# Fitting a minibinder to a deazaflavin-dependent oxidoreductase

How can a small protein complement a surface that mixes aromatic rings, positive charges and exposed backbone? Nonpolar groups gain from being buried, while polar groups need partners to replace the water they lose. This site on a bacterial deazaflavin-dependent oxidoreductase of the nitroreductase family poses both problems at once. Nothing here has been measured: all structures and effects on binding are computed predictions.

Target sequence: MSDERKPEPPILTEFHEKAKQHVVPDWIVQHLEEYDRDPEAAHYWDGSAFGGHQKTPTLLLTTRGRKTGRLITMPLIYGEDGANYVIVGSKGGAPQNPAWVFNLEADPKVQVQVVRDRFDAVARIAGGEERKRLWEMMVGVYPPYRDYQKRTEREIPVVVLTRA

Starting 66-residue binder: DDDDDDLELFKKMDNLENMSVSEILALFKKHQLPKEIIDFVESIPGGTLSKEEYKKLMPLLVMYFQ

A model of the two together, with the target as the first chain:
């Protein structure tokens, strides 16, 4: 009976189904549900417990799984560089990149939601001097990223999202 | 078979209170979680997480996804 309620927008509805199937941590599920219910409020995540800002901005990134082709959505901290959005594949300084980085490397056509604005985007990994600048910008957005880089020998990827 | 190699970890993270410390440690080492998190779990003296240890572990795991 609850299944007959008005469906949510396609991206968020699909994510709720994947969250149930893929068992993401409860705090991620809660964040995504709040983002669906009240995106203006949920867009800000309180990162202060980790040395971040109380109002740390987040977006929803949807990538296509490289093995099955299924869509996978994650909430991620972001910054802005002109008209572009910037995200970081830190995974807390783990030795491997997060799966969503591998997905967008295989298929750079992604979907993005920032607050209520939903759009298609093209993802690319920044390199060279651009990466250096954007990394420092992202440390400004979420200071713990600097410590995460110290925990790993991999160069944490900085991803630029450009509206398609 | 899943496109997200992190899914085993995600599925287990909501079930940590039902796992032994040794099972948690094996899971976290398998997924190569950061040394800070591994060291915290290695420091736990009992065979299971206490409620207080669980409360300390969860913030470390939250930062793993940021």
């Amino acid at each position: 009976m609850s299944d007959e309620r008005k469906p949510e927008p396609p991206i968020l509805t699909e994510f709720h189904e994947k969250a149930k199937q893929h068992v993401v941590p409860d705090w991620i599920v809660q964040h995504l549900e709040e983002y669906d219910r009240d995106p203006e409020a949920a867009h800000y995540w309180d990162g202060s417990a980790f040395g971040g800002h109380q109002k740390t901005p987040t977006l929803l990134l949807t990538t296509r799984g490289r093995k099955t082709g299924r869509l996978i959505t994650m909430p991620l901290i972001y910054g802005e560089d002109g008209a572009n959005y910037v995200i970081v594949g830190s995974k807390g300084g783990a030795p491997q990149n997060p799966a969503w980085v591998f997905n967008l490397e295989a298929d750079p056509k992604v979907q993005v939601q920032v607050v209520r604005d939903r759009f298609d985007a093209v993802a690319r990994i920044a390199g060279g001097e651009e990466r250096k600048r954007l990394w420092e910008m992202m440390v400004g957005v979420y200071p713990p990223y600097r410590d995460y880089q110290k925990r790993t020998e991999r160069e944490i990827p900085v991803v630029v999202l450009t509206r398609a | 078979d899943d496109d997200d190699d992190d899914l085993e970890l995600f599925k287990k993270m909501d079930n940590l209170e039902n796992m032994s410390v040794s099972e948690i440690l094996a899971l976290f080492k398998k997924h190569q979680l950061p040394k800070e998190i591994i060291d915290f779990v290695e420091s736990i003296p009992g065979g299971t997480l206490s409620k207080e240890e669980y409360k300390k572990l969860m913030p470390l795991l939250v930062m793993y996804f940021q």

The binder meets the target mainly through helix 1, near its acidic N-terminus, and helix 4, near its C-terminus. All substitutions are in the binder. Each variant is built on and compared with the baseline, the best design so far, and only predicted improvements carry forward.

## 1. Positions 3 and 62

Q: What does D3→E/V62→I, which enlarges each side chain by one carbon, do to binding?

A: Predicted binding stays about the same. In the baseline, D3 of helix 1 hydrogen-bonds with target R66, K67 and T68, while V62 of helix 4 rests against target W27 and W45. The variant cannot be placed reliably, so its contacts are unknown. The starting design remains the baseline.

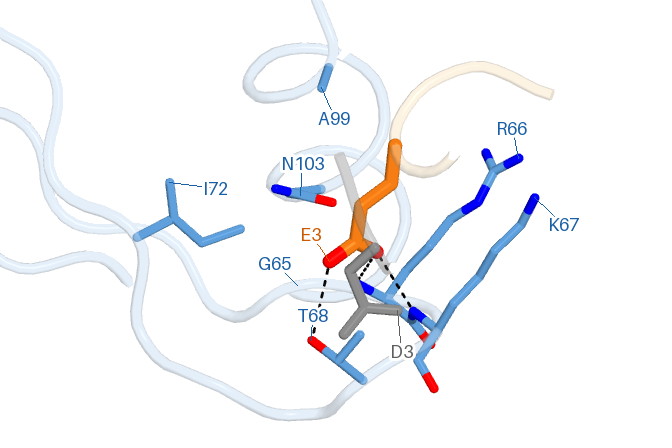
D3→E near target R66, K67 and T68, with the old side chain gray, the new one orange and target residues blue. Each close-up shows one of several predicted models, with close polar atoms joined by dashes; a bond that most other predictions lack is treated as absent in the text.

## 2. Positions 32 and 63

Q: How does Q32→E/M63→I compare with the baseline?

A: It is expected to bind about equally well. Loop residue 32 lies against target P95 as either amide or acid. In helix 4, I63 keeps methionine's contacts with target F50 and Y148 and adds a backbone hydrogen bond with target G92. An extra contact need not bring a net gain.

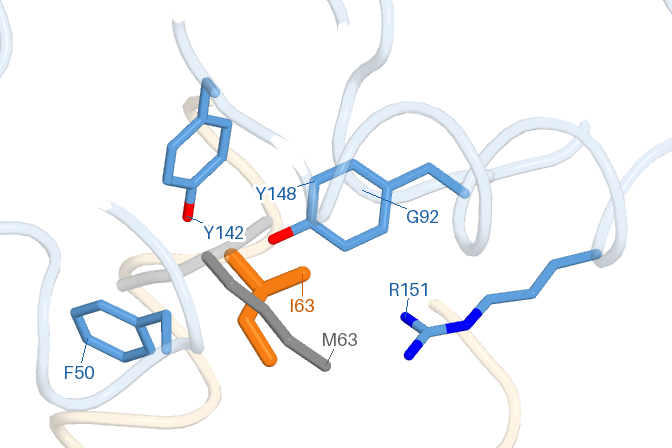
M63→I among target F50, G92 and Y148.

## 3. Positions 7 and 11

Q: What follows from L7→V/K11→L in helix 1?

A: Binding is predicted to be essentially unchanged. Residue 7 only grazes the target, at H22 before and I72 after. Residue 11 moves from target H22 to V23, and binder D1 gains a salt bridge with target R66. This rearrangement leaves the baseline in place.

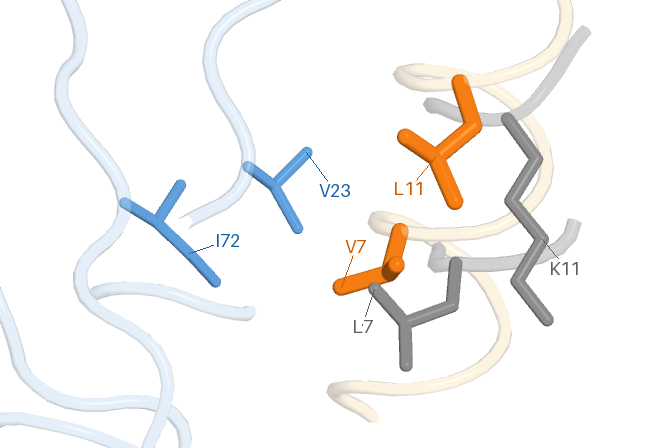
L7→V/K11→L near target V23 and I72, with the old binder overlaid on the new pose.

## 4. Positions 5 and 64

Q: What happens when D5→L/Y64→F removes a charge and a hydroxyl?

A: The prediction shows no clear change in binding. D5 in helix 1 has no persistent target partner, whereas Y64 in helix 4 touches target K91 and A94 and shares a backbone hydrogen bond with G92. The variant's pose is too uncertain to show whether phenylalanine does likewise.

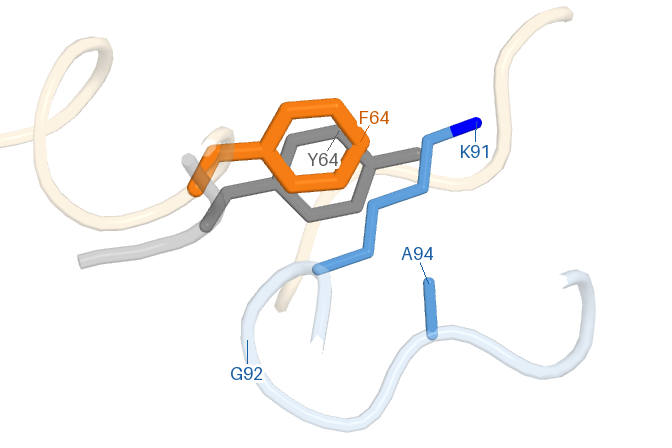
Y64→F beside target K91, G92 and A94.

## 5. Positions 3 and 62

Q: How does D3→E/V62→F fare?

A: It is predicted to bind more tightly and becomes the baseline. Binder E3 keeps hydrogen bonds to target K67 and T68, loses the one to R66 and reaches I72. Binder F62 retains valine's contacts with target W27 and W45 and extends to P75. Variant 1 differs only in having isoleucine at 62, which points to phenylalanine as the useful ingredient, probably because its ring fills this aromatic pocket better.

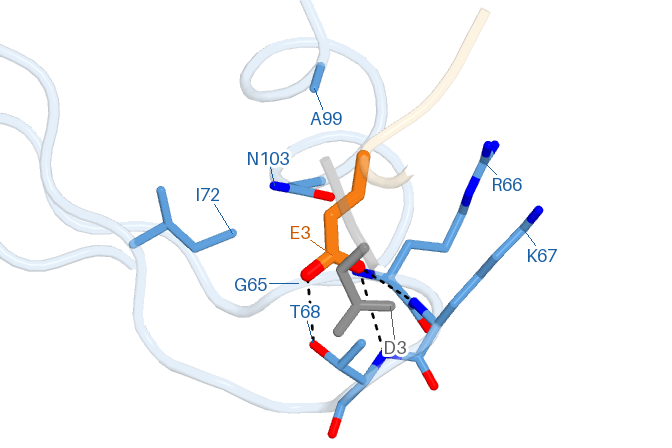
D3→E beside target G65, K67, T68 and I72.

## 6. Positions 3 and 60

Q: What is the effect of introducing amides through E3→N/L60→N?

A: The pair is predicted to impair binding and is dropped. It removes binder E3's charge beside target K67 and makes helix 4 polar where L60 meets target F50. Either could be costly, but there is no dependable pose to explain the result.

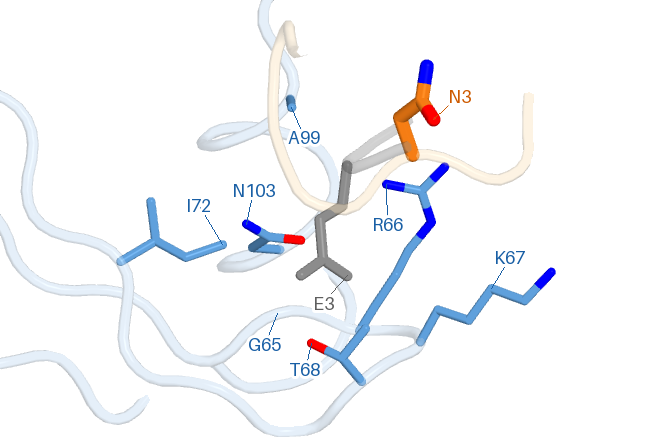
E3→N near target K67, T68 and I72.

## 7. Positions 60 and 62

Q: How does binding respond to L60→I/F62→A in helix 4?

A: This variant is expected to be a weaker binder. In the baseline, L60 touches target F50, and F62 sits among target W27, W45 and P75. Alanine plausibly leaves that pocket underfilled, although the new pose is uncertain and isoleucine's different branching may also contribute.

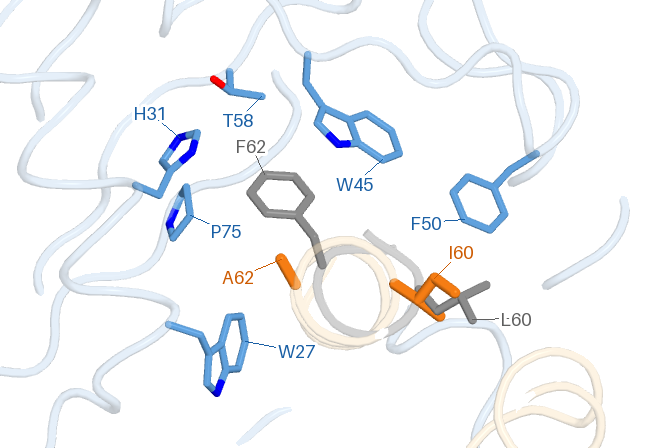
L60→I/F62→A with target W27, W45, F50 and P75.

## 8. Positions 10 and 58

Q: What does F10→M/M58→A change?

A: Predicted binding holds roughly steady. In helix 1, M10 preserves phenylalanine's contacts with target P25 and M74 but not W27, and binder E3 slips away from target T68 and I72. Residue 58 in helix 4 has no lasting target contact in either form. A flexible nonpolar chain seems tolerable at position 10 here.

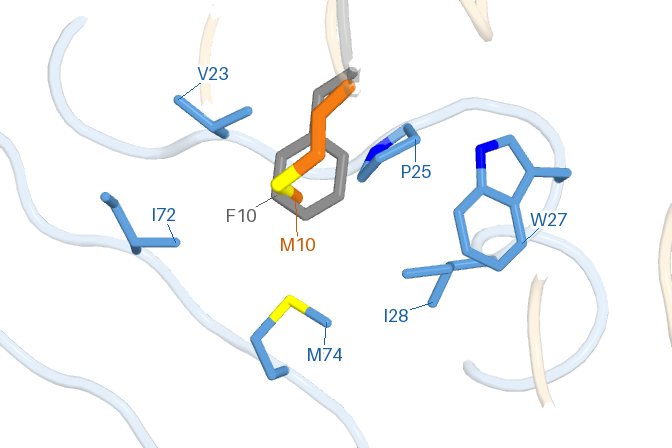
F10→M near target P25, W27 and M74.

## 9. Positions 1 and 60

Q: Where does D1→N/L60→M stand against the baseline?

A: It is predicted to improve binding, and both substitutions carry forward. The binder's first residue leaves target F102 and only brushes R66 and K67. Binder M60 lies against target F50, as leucine does. Flexible methionine may fit that ring better, but the contacts offer no clear explanation.

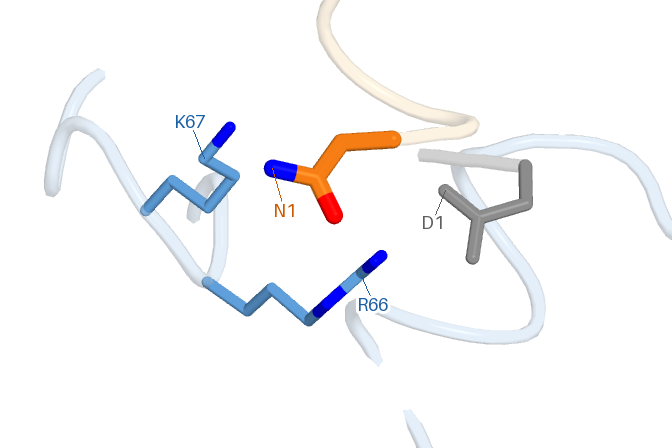
D1→N near target R66 and K67, with the old binder overlaid on the new pose.

## 10. Position 6

Q: What does lengthening an acid in helix 1, D6→E, do on its own?

A: It is predicted to boost binding, so E6 joins the baseline. Both acids form a salt bridge with target K91, touch A99 and hydrogen-bond to its backbone. Since the partners are unchanged, the extra methylene may simply let the carboxylate reach them with less strain.

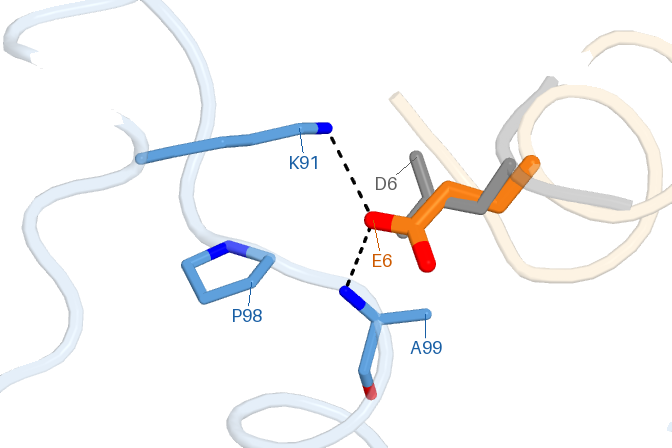
D6→E beside target K91, P98 and A99.

## 11. Positions 7 and 10

Q: What comes of L7→P/F10→L in helix 1?

A: The variant is predicted to bind far more weakly. Residue 7 still skims target V23, while residue 10 keeps target P25 and exchanges V24 for V23. Nearby, binder E3 loses hydrogen bonds to the target backbone at R66 and K67, and binder D4 loses its salt bridge with K67. Proline lacks a backbone amide hydrogen and may distort the helix, though its effect is not isolated.

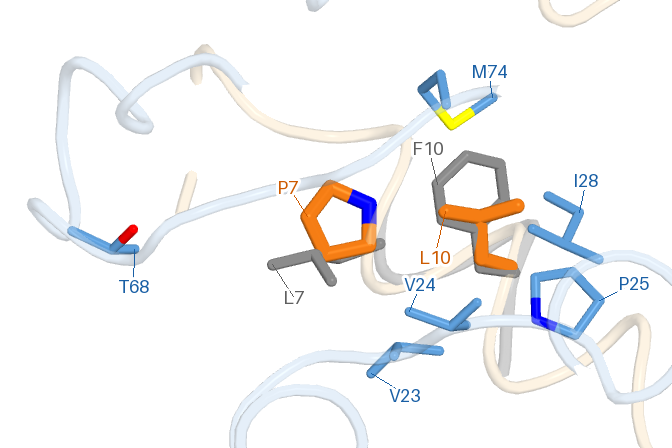
L7→P/F10→L along target V23, V24 and P25.

## 12. Positions 64 and 65

Q: How does Y64→K/F65→V at the end of helix 4 affect binding?

A: It is predicted to diminish binding sharply. Binder Y64 rests on and hydrogen-bonds to target K91, whereas K64 puts a like charge beside it and loses the backbone bond with target G92. Binder V65 keeps target M74 but gives up phenylalanine's contact with W27. Repulsion and lost packing may both contribute.

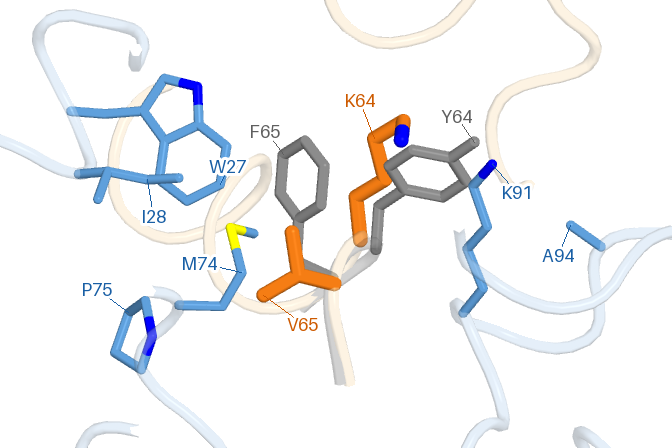
Y64→K/F65→V with target W27, M74 and K91.

## 13. Positions 62 and 66

Q: What is the result of F62→L/Q66→S?

A: A much weaker binder is expected. Binder L62 still touches target W27, H31 and P75, but no longer W45. At the C-terminus, S66 keeps backbone bonding to target S90 but lacks Q66's hydrogen bonds to target Y145 and the backbone of P75 and I77. Both smaller residues may fall short of their partners; their costs cannot be separated.

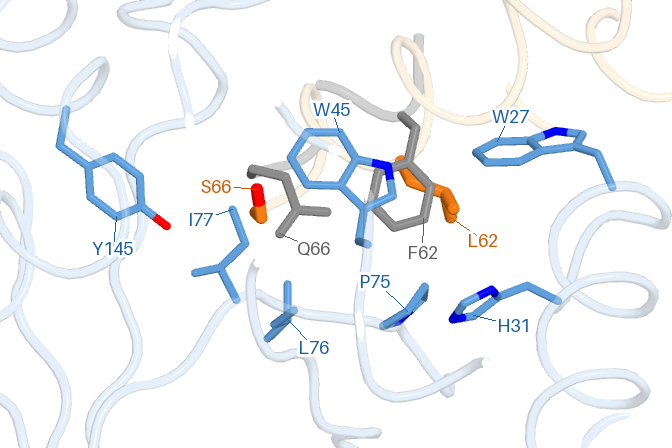
F62→L/Q66→S among target W27, W45, P75, I77 and Y145.

## 14. Position 62

Q: What difference does the hydroxyl of F62→Y make?

A: It is predicted to impair binding. Tyrosine retains phenylalanine's contacts with target W27, H31, W45 and P75 and adds a hydrogen bond to H31, but binder M63 loses touch with target W45. The new bond may not repay the cost of burying a hydroxyl and shifting neighboring packing, so F62 stays.

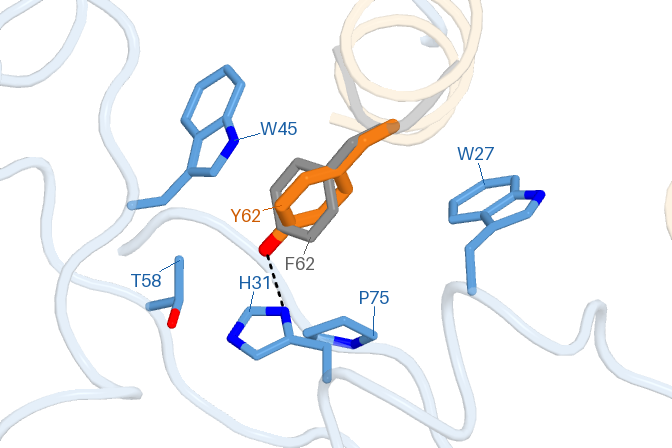
F62→Y among target W27, H31, W45 and P75.

## 15. Positions 58 and 65

Q: How does M58→K/F65→L in helix 4 perform?

A: It is expected to be a stronger binder and becomes the baseline. Like methionine, K58 lies against target W27, where a cation could interact favorably with the ring. Binder L65 keeps target W27 and M74 and adds I28, suggesting a better fit. Neither substitution can be credited alone, and the gain comes despite binder E6 losing its salt bridge with target K91.

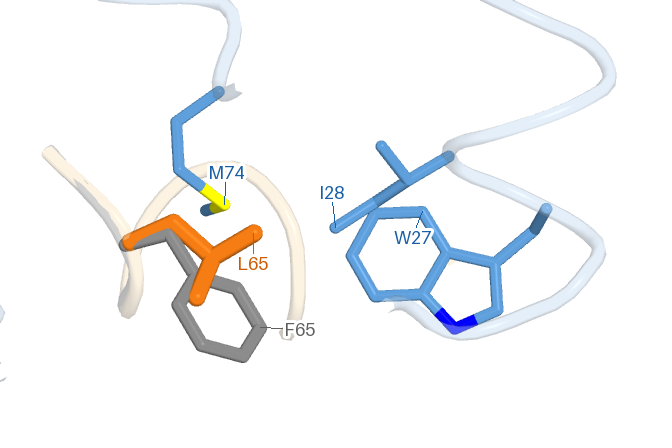
F65→L against target W27, I28 and M74.

## 16. Positions 10 and 14

Q: What does F10→M/D14→N do in helix 1?

A: The pair is predicted to diminish binding. Binder N14 removes a like-charge encounter with target D26, keeps the hydrogen bond to its backbone and adds one to V24. However, binder M10 loses phenylalanine's contact with target M74, and binder D2, F62 and Q66 lose interactions with target R66, H31 and S90, respectively. These losses may outweigh the relief from repulsion. Because variant 8 tolerates M10, methionine cannot simply be blamed.

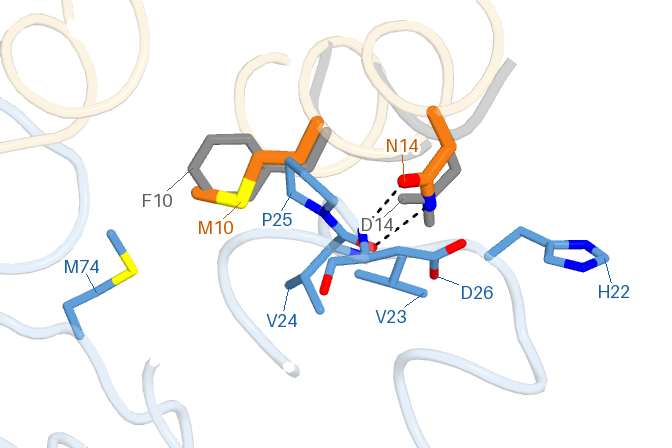
F10→M/D14→N near target V24, P25, D26 and M74.

## 17. Positions 59 and 64

Q: What follows from P59→I/Y64→K in helix 4?

A: This variant is predicted to bind much more weakly. Residue 59 shifts from target F50 to W45 and D46, and K64 scarcely reaches target K91, losing tyrosine's packing and hydrogen bond. Both variants containing K64 fare very poorly, suggesting that lysine is unsuitable here, although each carries another substitution.

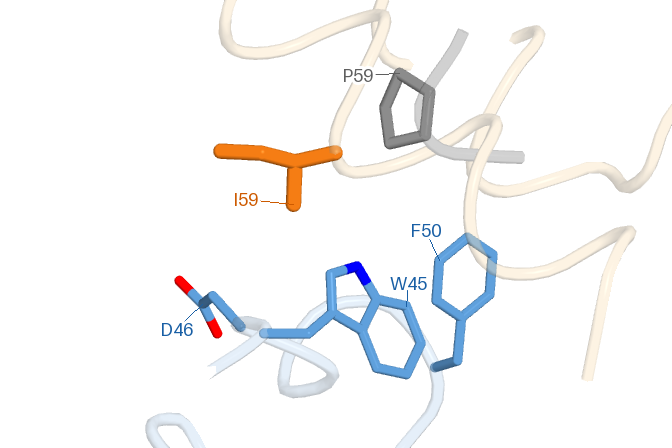
P59→I near target W45, D46 and F50.

## 18. Positions 1 and 2

Q: How does N1→S/D2→P at the N-terminus alter binding?

A: The variant is predicted to bind more tightly and is kept. Residue 1 trades contact with target Q96 for a hydrogen bond to K67. Binder P2 gives up aspartate's salt bridges with target R66 and K67 to nestle against Q96 and F102. Binder E3 loses its bonds to the target backbone, but E3 and E6 gain salt bridges with target R66 and K91, respectively. Proline often suits the start of a helix, and the pair may reposition these acids favorably.

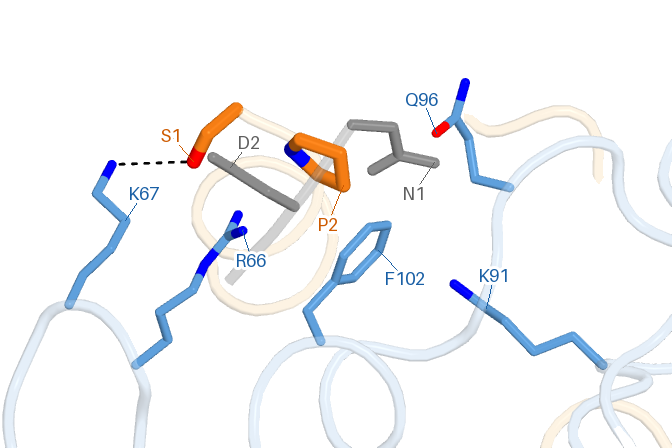
N1→S/D2→P near target R66, K67, Q96 and F102, with the old binder overlaid on the new pose.

## What this target wants from a binder

Variant 18 is the best design overall and is predicted to bind far more tightly than the start. It carries D1→S/D2→P/D3→E/D6→E/M58→K/L60→M/V62→F/F65→L.

Final sequence: SPEDDELELFKKMDNLENMSVSEILALFKKHQLPKEIIDFVESIPGGTLSKEEYKKLKPMLFMYLQ

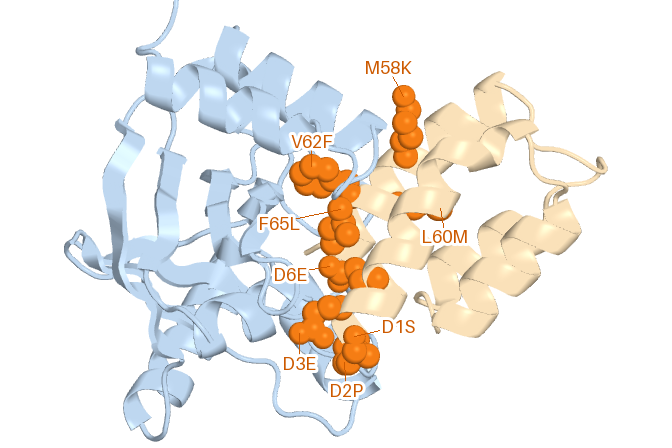
The final complex, with the target pale blue, the binder pale orange and side chains that differ from the start as orange spheres.

In helix 4, the predictions favor a closely fitted, largely nonpolar face. Phenylalanine is the best residue tried at 62, among target W27, H31, W45 and P75. Binder P59, M60 and M63 cover target F50, while K58 and L65 meet target W27, though the evidence for these comes from paired substitutions. Binder Y64 and Q66 supply hydrogen bonds, to target K91 and the backbone of P75 and I77, respectively.

In helix 1, the predictions favor acids at 3, 4 and 6 facing target R66, K67 and K91, with the clearest support for glutamate at 6. Serine and proline together suit the N-terminus, and a sizable nonpolar residue at 10 covers target P25.

The predictions argue against tyrosine at 62. On paired evidence, they also discourage alanine or leucine at 62, proline at 7, asparagine at 3, 14 or 60, isoleucine at 59, lysine at 64, valine at 65 and serine at 66.